Swapping side chains on a nanobody against dynein light chain

The target is dynein light chain from Eucestoda: MNRKDSGSDSDSGMKVNVRSSDMPEAQQKEAAKVIAEALSIHTKETQVAKTIKSHFDEKYGRAWHCIVGKHFAGYVTHEQNTFMHAHIGNVSVMLFKTSS

The starting nanobody, numbered sequentially like the target, is: QVQLQESGGGLVQAGGSLRLSCAASGSDSNVSPSGWYRQAPGKEREQVAGIASNGVTSYADSVKGRFTISRDNDTVYLQMNSLKPEDTAVYYCAALVLTSGDEIYVRYYWGQGTQVTVSS

Co-folded model of the target and the binder:
């Protein structure tokens, strides 16, 4: 194990724990990146959710929904291949699309 | 391999301006510079400004109205106006790197930093 200036050689990063998803793998990776970006730039969960939803609305069309919190349950109807529920650190994020 | 290069730091009088740049390079096309952080001596590193892939921005309260973050492809900028001695710090840019296989991980990489010194 080598030390590096960034500390990356001893740190595997923050795991994105995908709890449930029917998204294609590429879209799950995109969602994970967008979630991590939103968490890194906002302190308020509503701003995190808005940033994530806005990304998906712009790229894939309306209507996306995003719930962010530490502890919640959800049961939703969604379009096929648009659902992801993931944990990053102590934060849970649920993202999905419905017809607009 | 992600490489981040900050530039634009220096010594400036209070009330002055500086523009920092952060270029991400290397073979990794999934690099996403996400913002600027700073660390003053004896203090913890703090976020100064962030920018999401869709252009949404966020700022620390202490810099709102004075600093502007922007992005052009793989380069992220921080325009710093109306600088104060309290802004003196080493400024770091950060990039998110997504790694995936059976599991998905998110890492932050930091540049070496650029010194900003604001004299009164």
């Amino acid at each position: 194990m080598n030390r590096k200036d960034s500390g990356s050689d001893s740190d595997s990063g923050m795991k994105v724990n995908v709890r449930s998803s029917d998204m294609p793998e590429a879209q799950q990776k995109e969602a994970a990146k967008v979630i991590a970006e939103a968490l890194s730039i906002h302190t308020k969960e509503t701003q995190v959710a808005k940033t994530i939803k806005s990304h998906f609305d712009e790229k894939y069309g309306r209507a996306w929904h995003c719930i962010v919190g530490k502890h919640f349950a959800g049961y939703v109807t969604h379009e096929q291949n648009t659902f992801m529920h993931a944990h990053i650190g102590n934060v849970s994020v649920m993202l999905f699309k419905t017809s607009s | 391999q992600v490489q981040l290069q900050e530039s634009g730091g220096g010594l400036v009088q209070a009330g002055g301006s500086l523009r920092l740049s952060c270029a991400a390079s290397g073979s990794d096309s999934n690099v996403s510079p996400s913002g600027w952080y700073r660390q003053a001596p004896g203090k913890e590193r703090e976020q100064v400004a962030g920018i999401a892939s869709n252009g949404v921005t966020s700022y620390a309260d202490s810099v709102k109205g004075r600093f502007t973050i922007s992005r052009d492809n793989d380069t992220v900028y921080l325009q710093m106006n109306s600088l104060k001695p309290e802004d003196t710090a080493v400024y770091y840019c950060a990039a998110l790197v997504l790694t995936s296989g059976d599991e998905i991980y998110v890492r932050y990489y930091w540049g070496q930093g650029t010194q900003v010194t604001v004299s009164s």

All structures and binding effects described here are computed, not measured.

The first mutant is N54Q/L98D. Binder N54, in CDR2, rests on the target's H55, and L98, in CDR3, on its K29. The predicted complex is far looser than the starting one. No reliable pose emerges, so the cause is uncertain, though aspartate may be a poor substitute for a nonpolar contact, even beside a lysine. The starting sequence remains the working design.

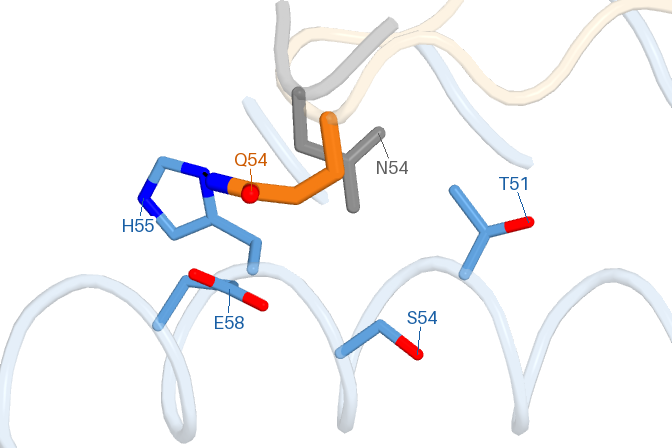
N54Q near target T51 and H55, with the old side chain gray, the new one orange and target residues blue. The close-ups each come from a single predicted structure, whose polar contacts are dashed; the text counts only contacts that most of the models share.

Next comes S34N/L98V. Binder S34, in CDR1, grazes the target's S40 and I41, while L98 lies against its K29. Predicted binding goes up. V98 now packs on target K33, N34 brushes target E37 and S40, and binder R107 gains contact with target D11, although binder N30 and Y108 lose their hydrogen bonds. A compact nonpolar residue may sit better against the helix, but either swap could be responsible. Both enter the working design.

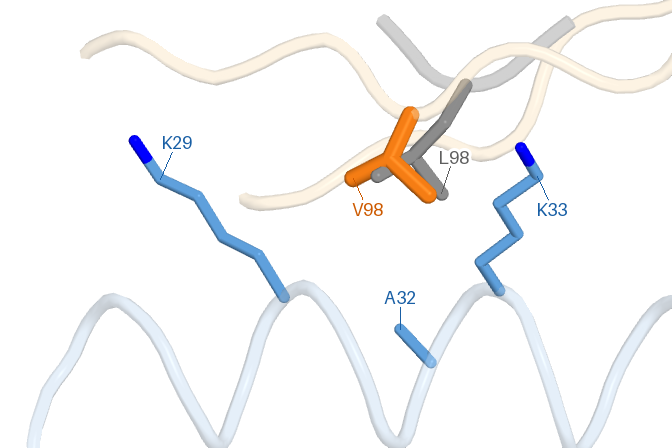
L98V beside target K29, A32 and K33.

G50N/S53R/V106D alters two loops. In CDR2, G50 just reaches target I41 and S53 hydrogen-bonds to target E37. In CDR3, V106 pairs its backbone with target M14 and packs on target A36 and I88. These swaps make the modelled nanobody bind far worse, with no dependable pose. Putting a charge against nonpolar A36 and I88 is one plausible cost. The mutant is dropped.

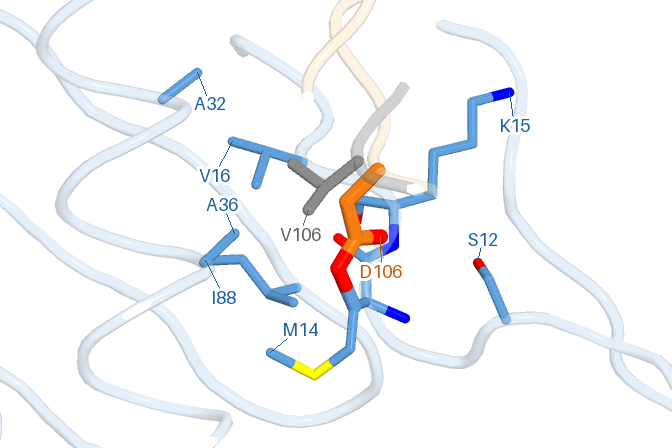
V106D among target M14, V16, A36 and I88.

V106G/R107T changes that same valine and its neighbor R107, which lies along target D11 and G13 and hydrogen-bonds to the D11 backbone. Against the working design, the result is predicted to be a much poorer binder, again without a trustworthy pose. Glycine probably gives up nonpolar packing and loosens the paired backbone, while threonine lacks arginine's reach and charge. Neither is kept.

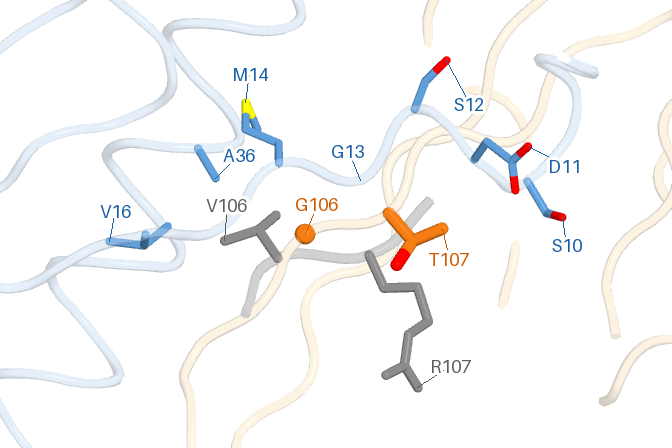
V106G/R107T with target D11, G13, M14 and A36.

In G50Y/V98L/Y105W, the binder's G50 starts at the edge of target I41, V98 on target K33 and Y105 on target K15. The combination is likely detrimental to binding. Each larger side chain touches more of the target: Y50 meets E37 and I41, L98 spans K29, A32 and K33, and W105 covers G13 through K15. Yet the pose shifts, and binder R107 leaves target D11. The added bulk may displace the nanobody, and the working design stands.

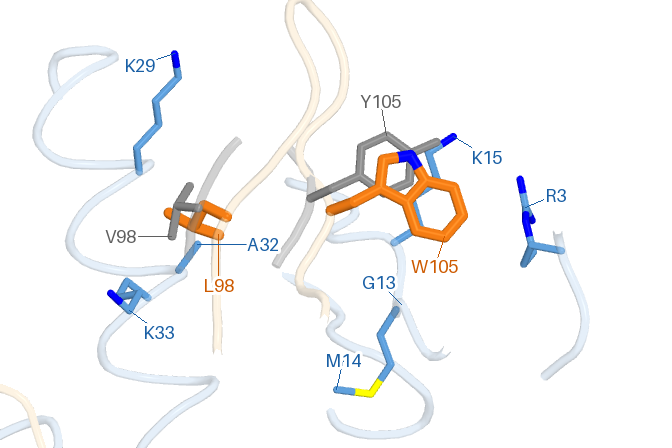
Y105W and V98L with target G13, M14, K15, K29, A32 and K33.

N34G/V56T/L96I follows. Binder N34 skims target E37 and S40, V56 in CDR2 skims target I41, H42 and T51, and L96 in CDR3 packs on target A36 and E37. This mutant's computed affinity falls. T56 and I96 keep the old partners, G34 only grazes target I41, and binder R107 loses target D11. Such modest changes do not clearly explain the decline. The swaps are discarded.

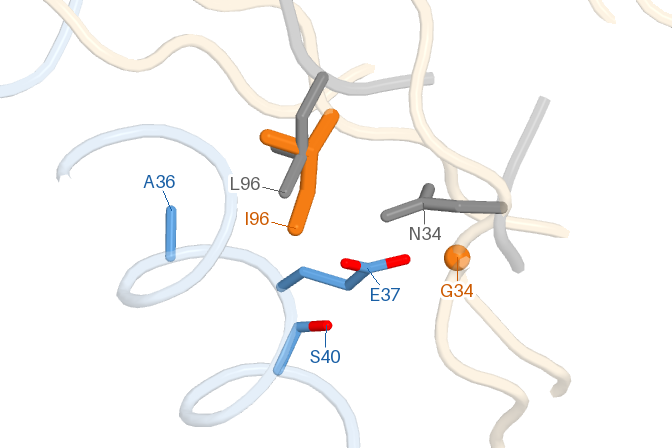
L96I and N34G near target A36, E37 and S40.

V56M/Y105M/Y108Q replaces the lightly engaged V56, Y105 on target K15, and Y108, a CDR3 residue now against target R3. The complex is likely about as tight as before. M56 reaches the target's K50 and T51, M105 lies along its G13 through K15, and Q108 merely brushes its N-terminus. Gains and losses may cancel, or these positions may matter little. The working design is unchanged.

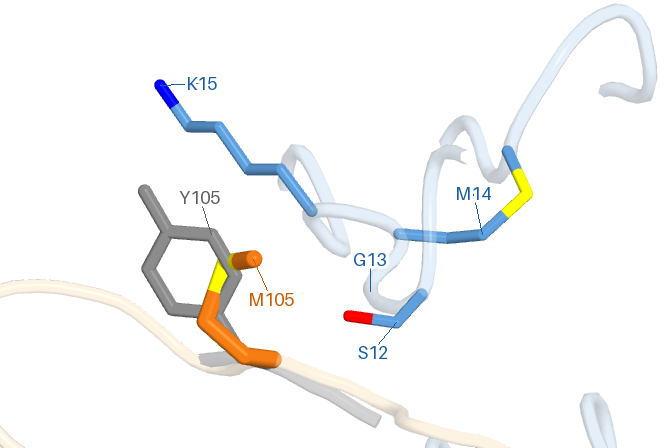
Y105M beside target G13, M14 and K15.

A52W/V98W places tryptophans where CDR2's A52 lightly meets target E37, I41 and T51, and where V98 packs on target K33. Predicted binding drops steeply, and the mutant finds no convincing pose. At least one rigid ring is probably too large for the space against the helix. Both are set aside.

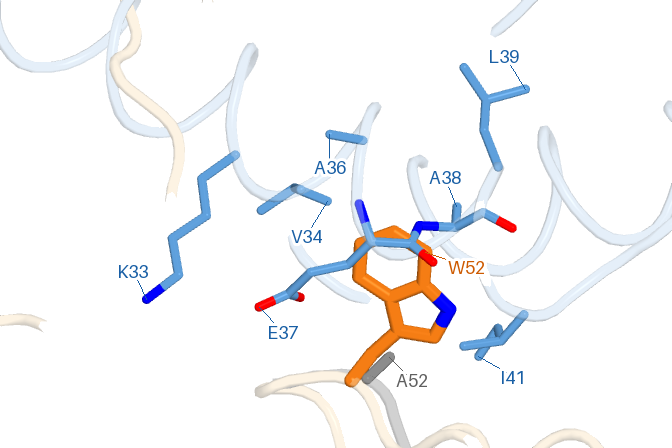
A52W, laid onto the earlier design's pose, near target E37, A38 and I41.

V56T/Y108S revisits V56, at the fringe of target I41, H42 and T51, and Y108, on target R3. The pair makes the nanobody bind better in the prediction. T56 keeps the same faint contacts, S108 has no lasting partner, and binder R107 lets go of target D11. The contacts do not explain the gain, but they suggest that holding D11 is dispensable. This becomes the working design.

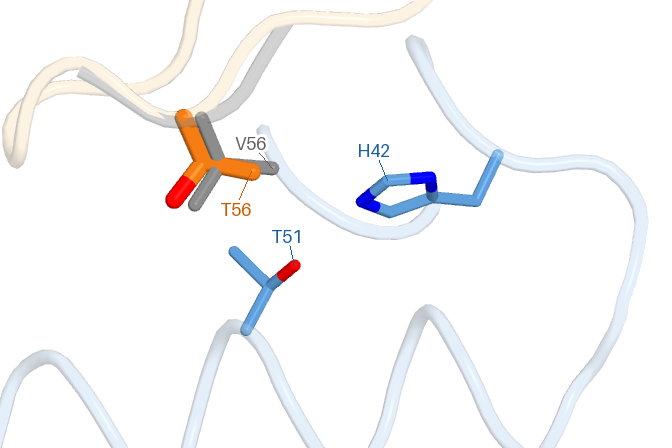
V56T near target H42 and T51.

In A52M/S100F/S108Y, binder A52 barely reaches target E37, I41 and T51, S100 in CDR3 packs on and hydrogen-bonds to target K29, and S108 is free. The swaps are predicted to yield a better binder. M52 packs among target E37, A38, I41 and T51, F100 rests on target K29, and the restored Y108 makes only glancing contact. The pose shifts, and binder N54 gains a hydrogen bond to target H55. Flexible methionine plausibly fills a hollow that alanine leaves empty and tryptophan may overfill, though no swap is isolated. All three join the working design.

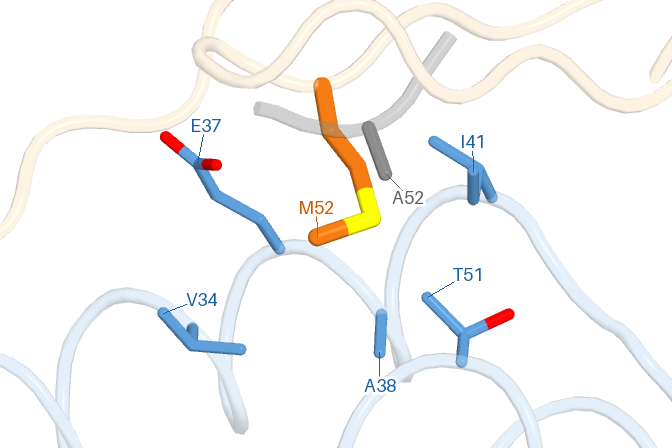
A52M among target E37, A38, I41 and T51.

S53D/T56L changes S53, whose backbone and side chain both hydrogen-bond to target E37, and T56, which grazes target I41 and T51. The pair is likely harmful to binding. D53 keeps the backbone bond and forms a salt bridge with target K33, but sits close to the negative E37. L56 packs on target I41 and T51, while binder M52 loses target A38. Repulsion and the lost hydroxyl bond may outweigh the new contacts, and the mutant is dropped.

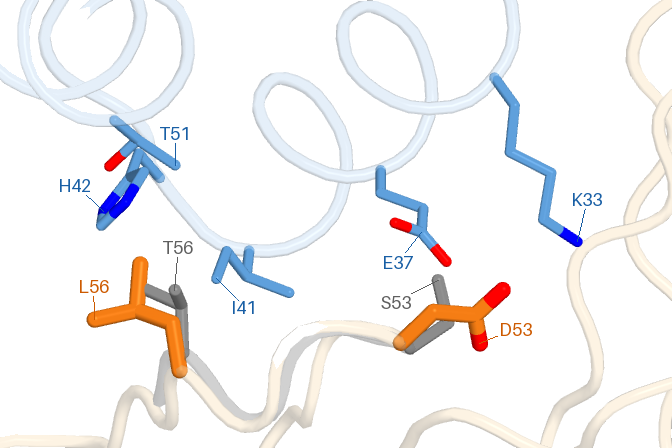
S53D/T56L with target K33, E37, I41 and T51.

G50T/L96F/R107W involves G50 beside target I41, L96 on target A36 and E37, and R107, which now packs on target D9 and bonds to the backbone of target S12. Modelled affinity decreases sharply. T50 presses on target I41, F96 extends to target K33, and W107 covers target D11 through G13. Meanwhile Q47, in the binder's framework, loses its hold on target S40 and I41, and M52 loses target A38. The extra volume may pry the framework away. The working design stays.

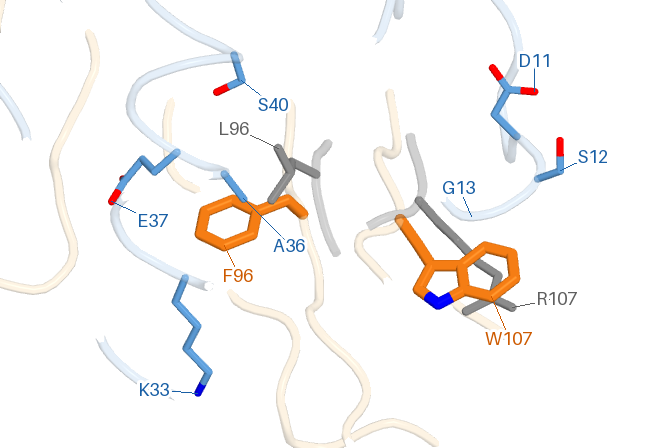
L96F and R107W with target D11, S12, G13, K33, A36 and E37.

E103D/Y105T shortens two CDR3 side chains: E103, salt-bridged to target K15, and Y105, on target M14 and K15. The complex is likely no different in tightness. D103 preserves the bridge and T105 settles on target G13, which suggests that neither length is critical. Neither swap is adopted.

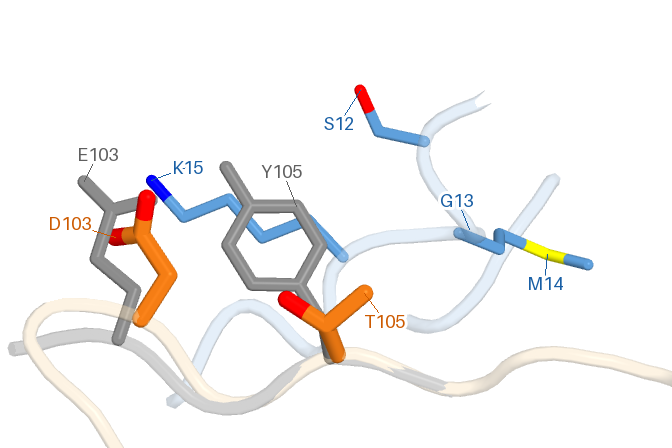
Y105T and E103D beside target G13, M14 and K15.

V31A/S32K/Y105I combines two CDR1 positions that have no steady partner with the tyrosine on target M14 and K15. Predicted binding shows no real movement. A31 and K32 stay unengaged, I105 packs on target G13 and K15, and binder E103 loses its salt bridge, apparently at little cost. The working design carries on.

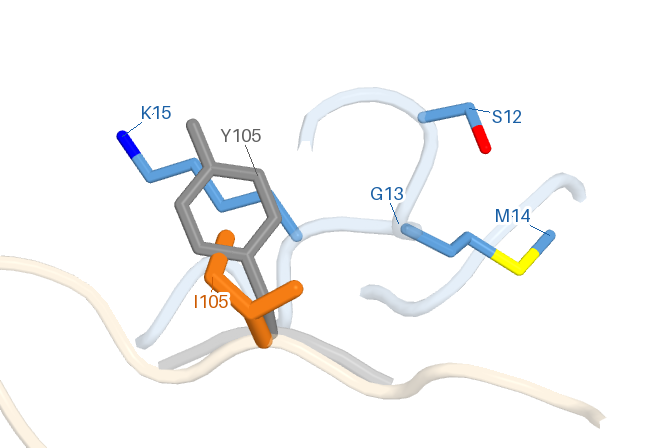
Y105I near target G13 and K15.

G50K/Y105F again changes the glycine next to target I41 and the tyrosine over target M14 and K15. The modelled nanobody binds far worse. F105 retains the old contacts and adds target G13. K50 pushes against target S40 and I41, and binder N34 and Q47 both lose their hydrogen bonds to that serine. Since position 105 has accepted varied side chains, crowding at 50 is the likelier cause. The mutant is discarded.

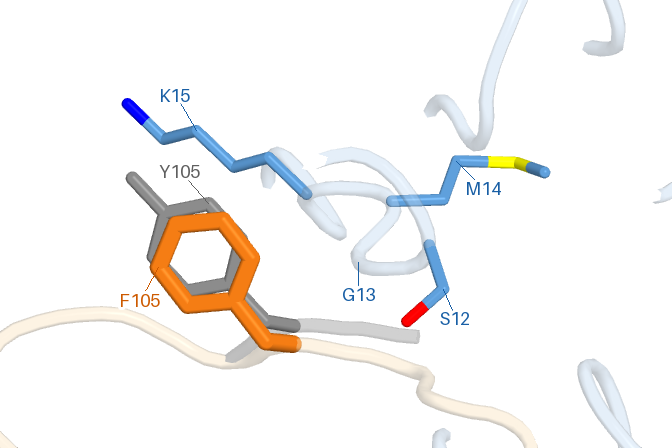
Y105F beside target G13, M14 and K15.

N34I/E103Y replaces the binder's hydrogen-bond partner for target S40 and its salt-bridge partner for target K15. It is predicted to be an essentially unchanged binder. I34 makes no steady contact, Y103 packs on target K15, and binder V106 regains target I88. Packing may compensate, or these polar links may be worth little. The swaps are not retained.

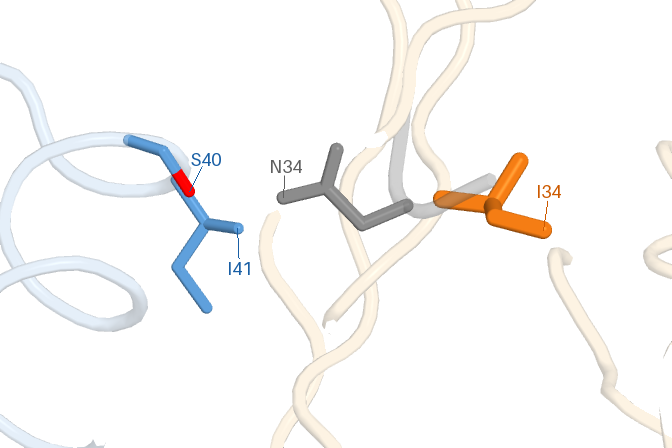
N34I near target S40 and I41.

S29P/D102E/Y105I changes S29 in CDR1 and D102 in CDR3, both without stable target contact, along with Y105 on target M14 and K15. The set is likely neutral for binding. P29 and E102 remain free, I105 lies along target G13 through K15, and the E103 bridge again disappears without evident penalty. The working design is kept.

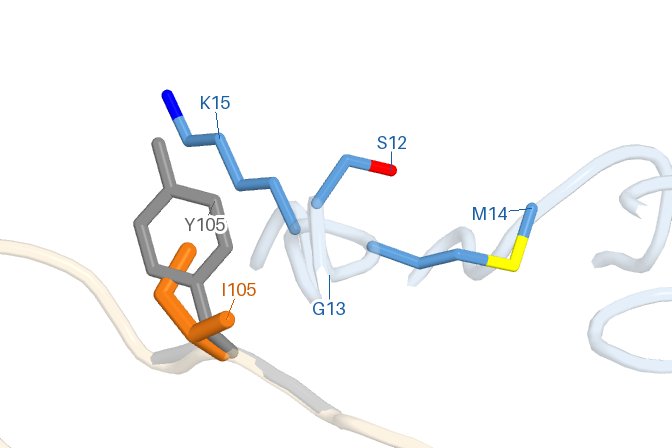
Y105I with target G13, M14 and K15.

T57H/S58Y/E103I alters CDR2's T57, which skims target I41, and S58, which packs on that isoleucine and hydrogen-bonds to its backbone, plus E103 at target K15. Computed affinity falls greatly. H57 and Y58 stay by I41 and I103 packs on K15, but the hydrogen bond and salt bridge are gone. The bridge has seemed expendable, so suspicion falls mainly on replacing the small serine with a bulky ring. The mutant is dropped.

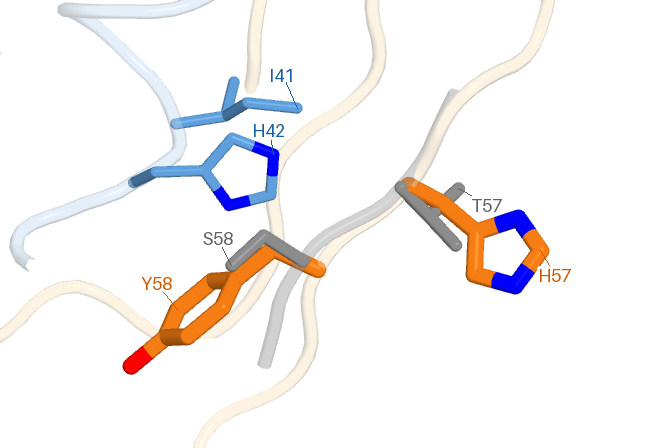
S58Y and T57H near target I41 and H42.

The best design overall carries S34N/A52M/V56T/L98V/S100F and is predicted to bind far better than the start, with a confidently modelled interface: QVQLQESGGGLVQAGGSLRLSCAASGSDSNVSPNGWYRQAPGKEREQVAGIMSNGTTSYADSVKGRFTISRDNDTVYLQMNSLKPEDTAVYYCAALVVTFGDEIYVRYYWGQGTQVTVSS

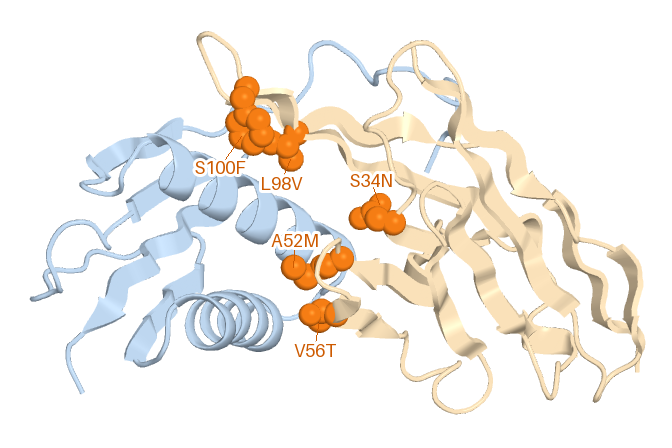
The final complex, with the target pale blue, the binder pale orange and side chains that differ from the start as orange spheres.

The predictions favor a binder that holds two parts of this target, although swaps made in groups leave individual roles inferred. Along the target's M14 to V16, binder I104 and V106 pair backbone to backbone and supply nonpolar packing, with R107 reaching the adjoining acidic, serine-rich segment. Along the target helix from K29 to I41, the favored side chains are nonpolar and fitted to the space: F100 on K29, compact V98 on K33, L96 on A36 and E37, and flexible M52 by A38 and I41. Small hydroxyl side chains suit binder positions 53 and 58, bonding to target E37 and the I41 backbone, while binder Q47 holds the backbone of target S40 and I41.

Binder positions 103 and 105 and the unengaged loop residues appear tolerant. The predictions argue against any side chain at binder position 50, since every mutant with one fares worse. They also disfavor tryptophans at 52 and 98 together, a bulky ring at 58, an acid facing target E37, and charging or removing the side chain of binder V106.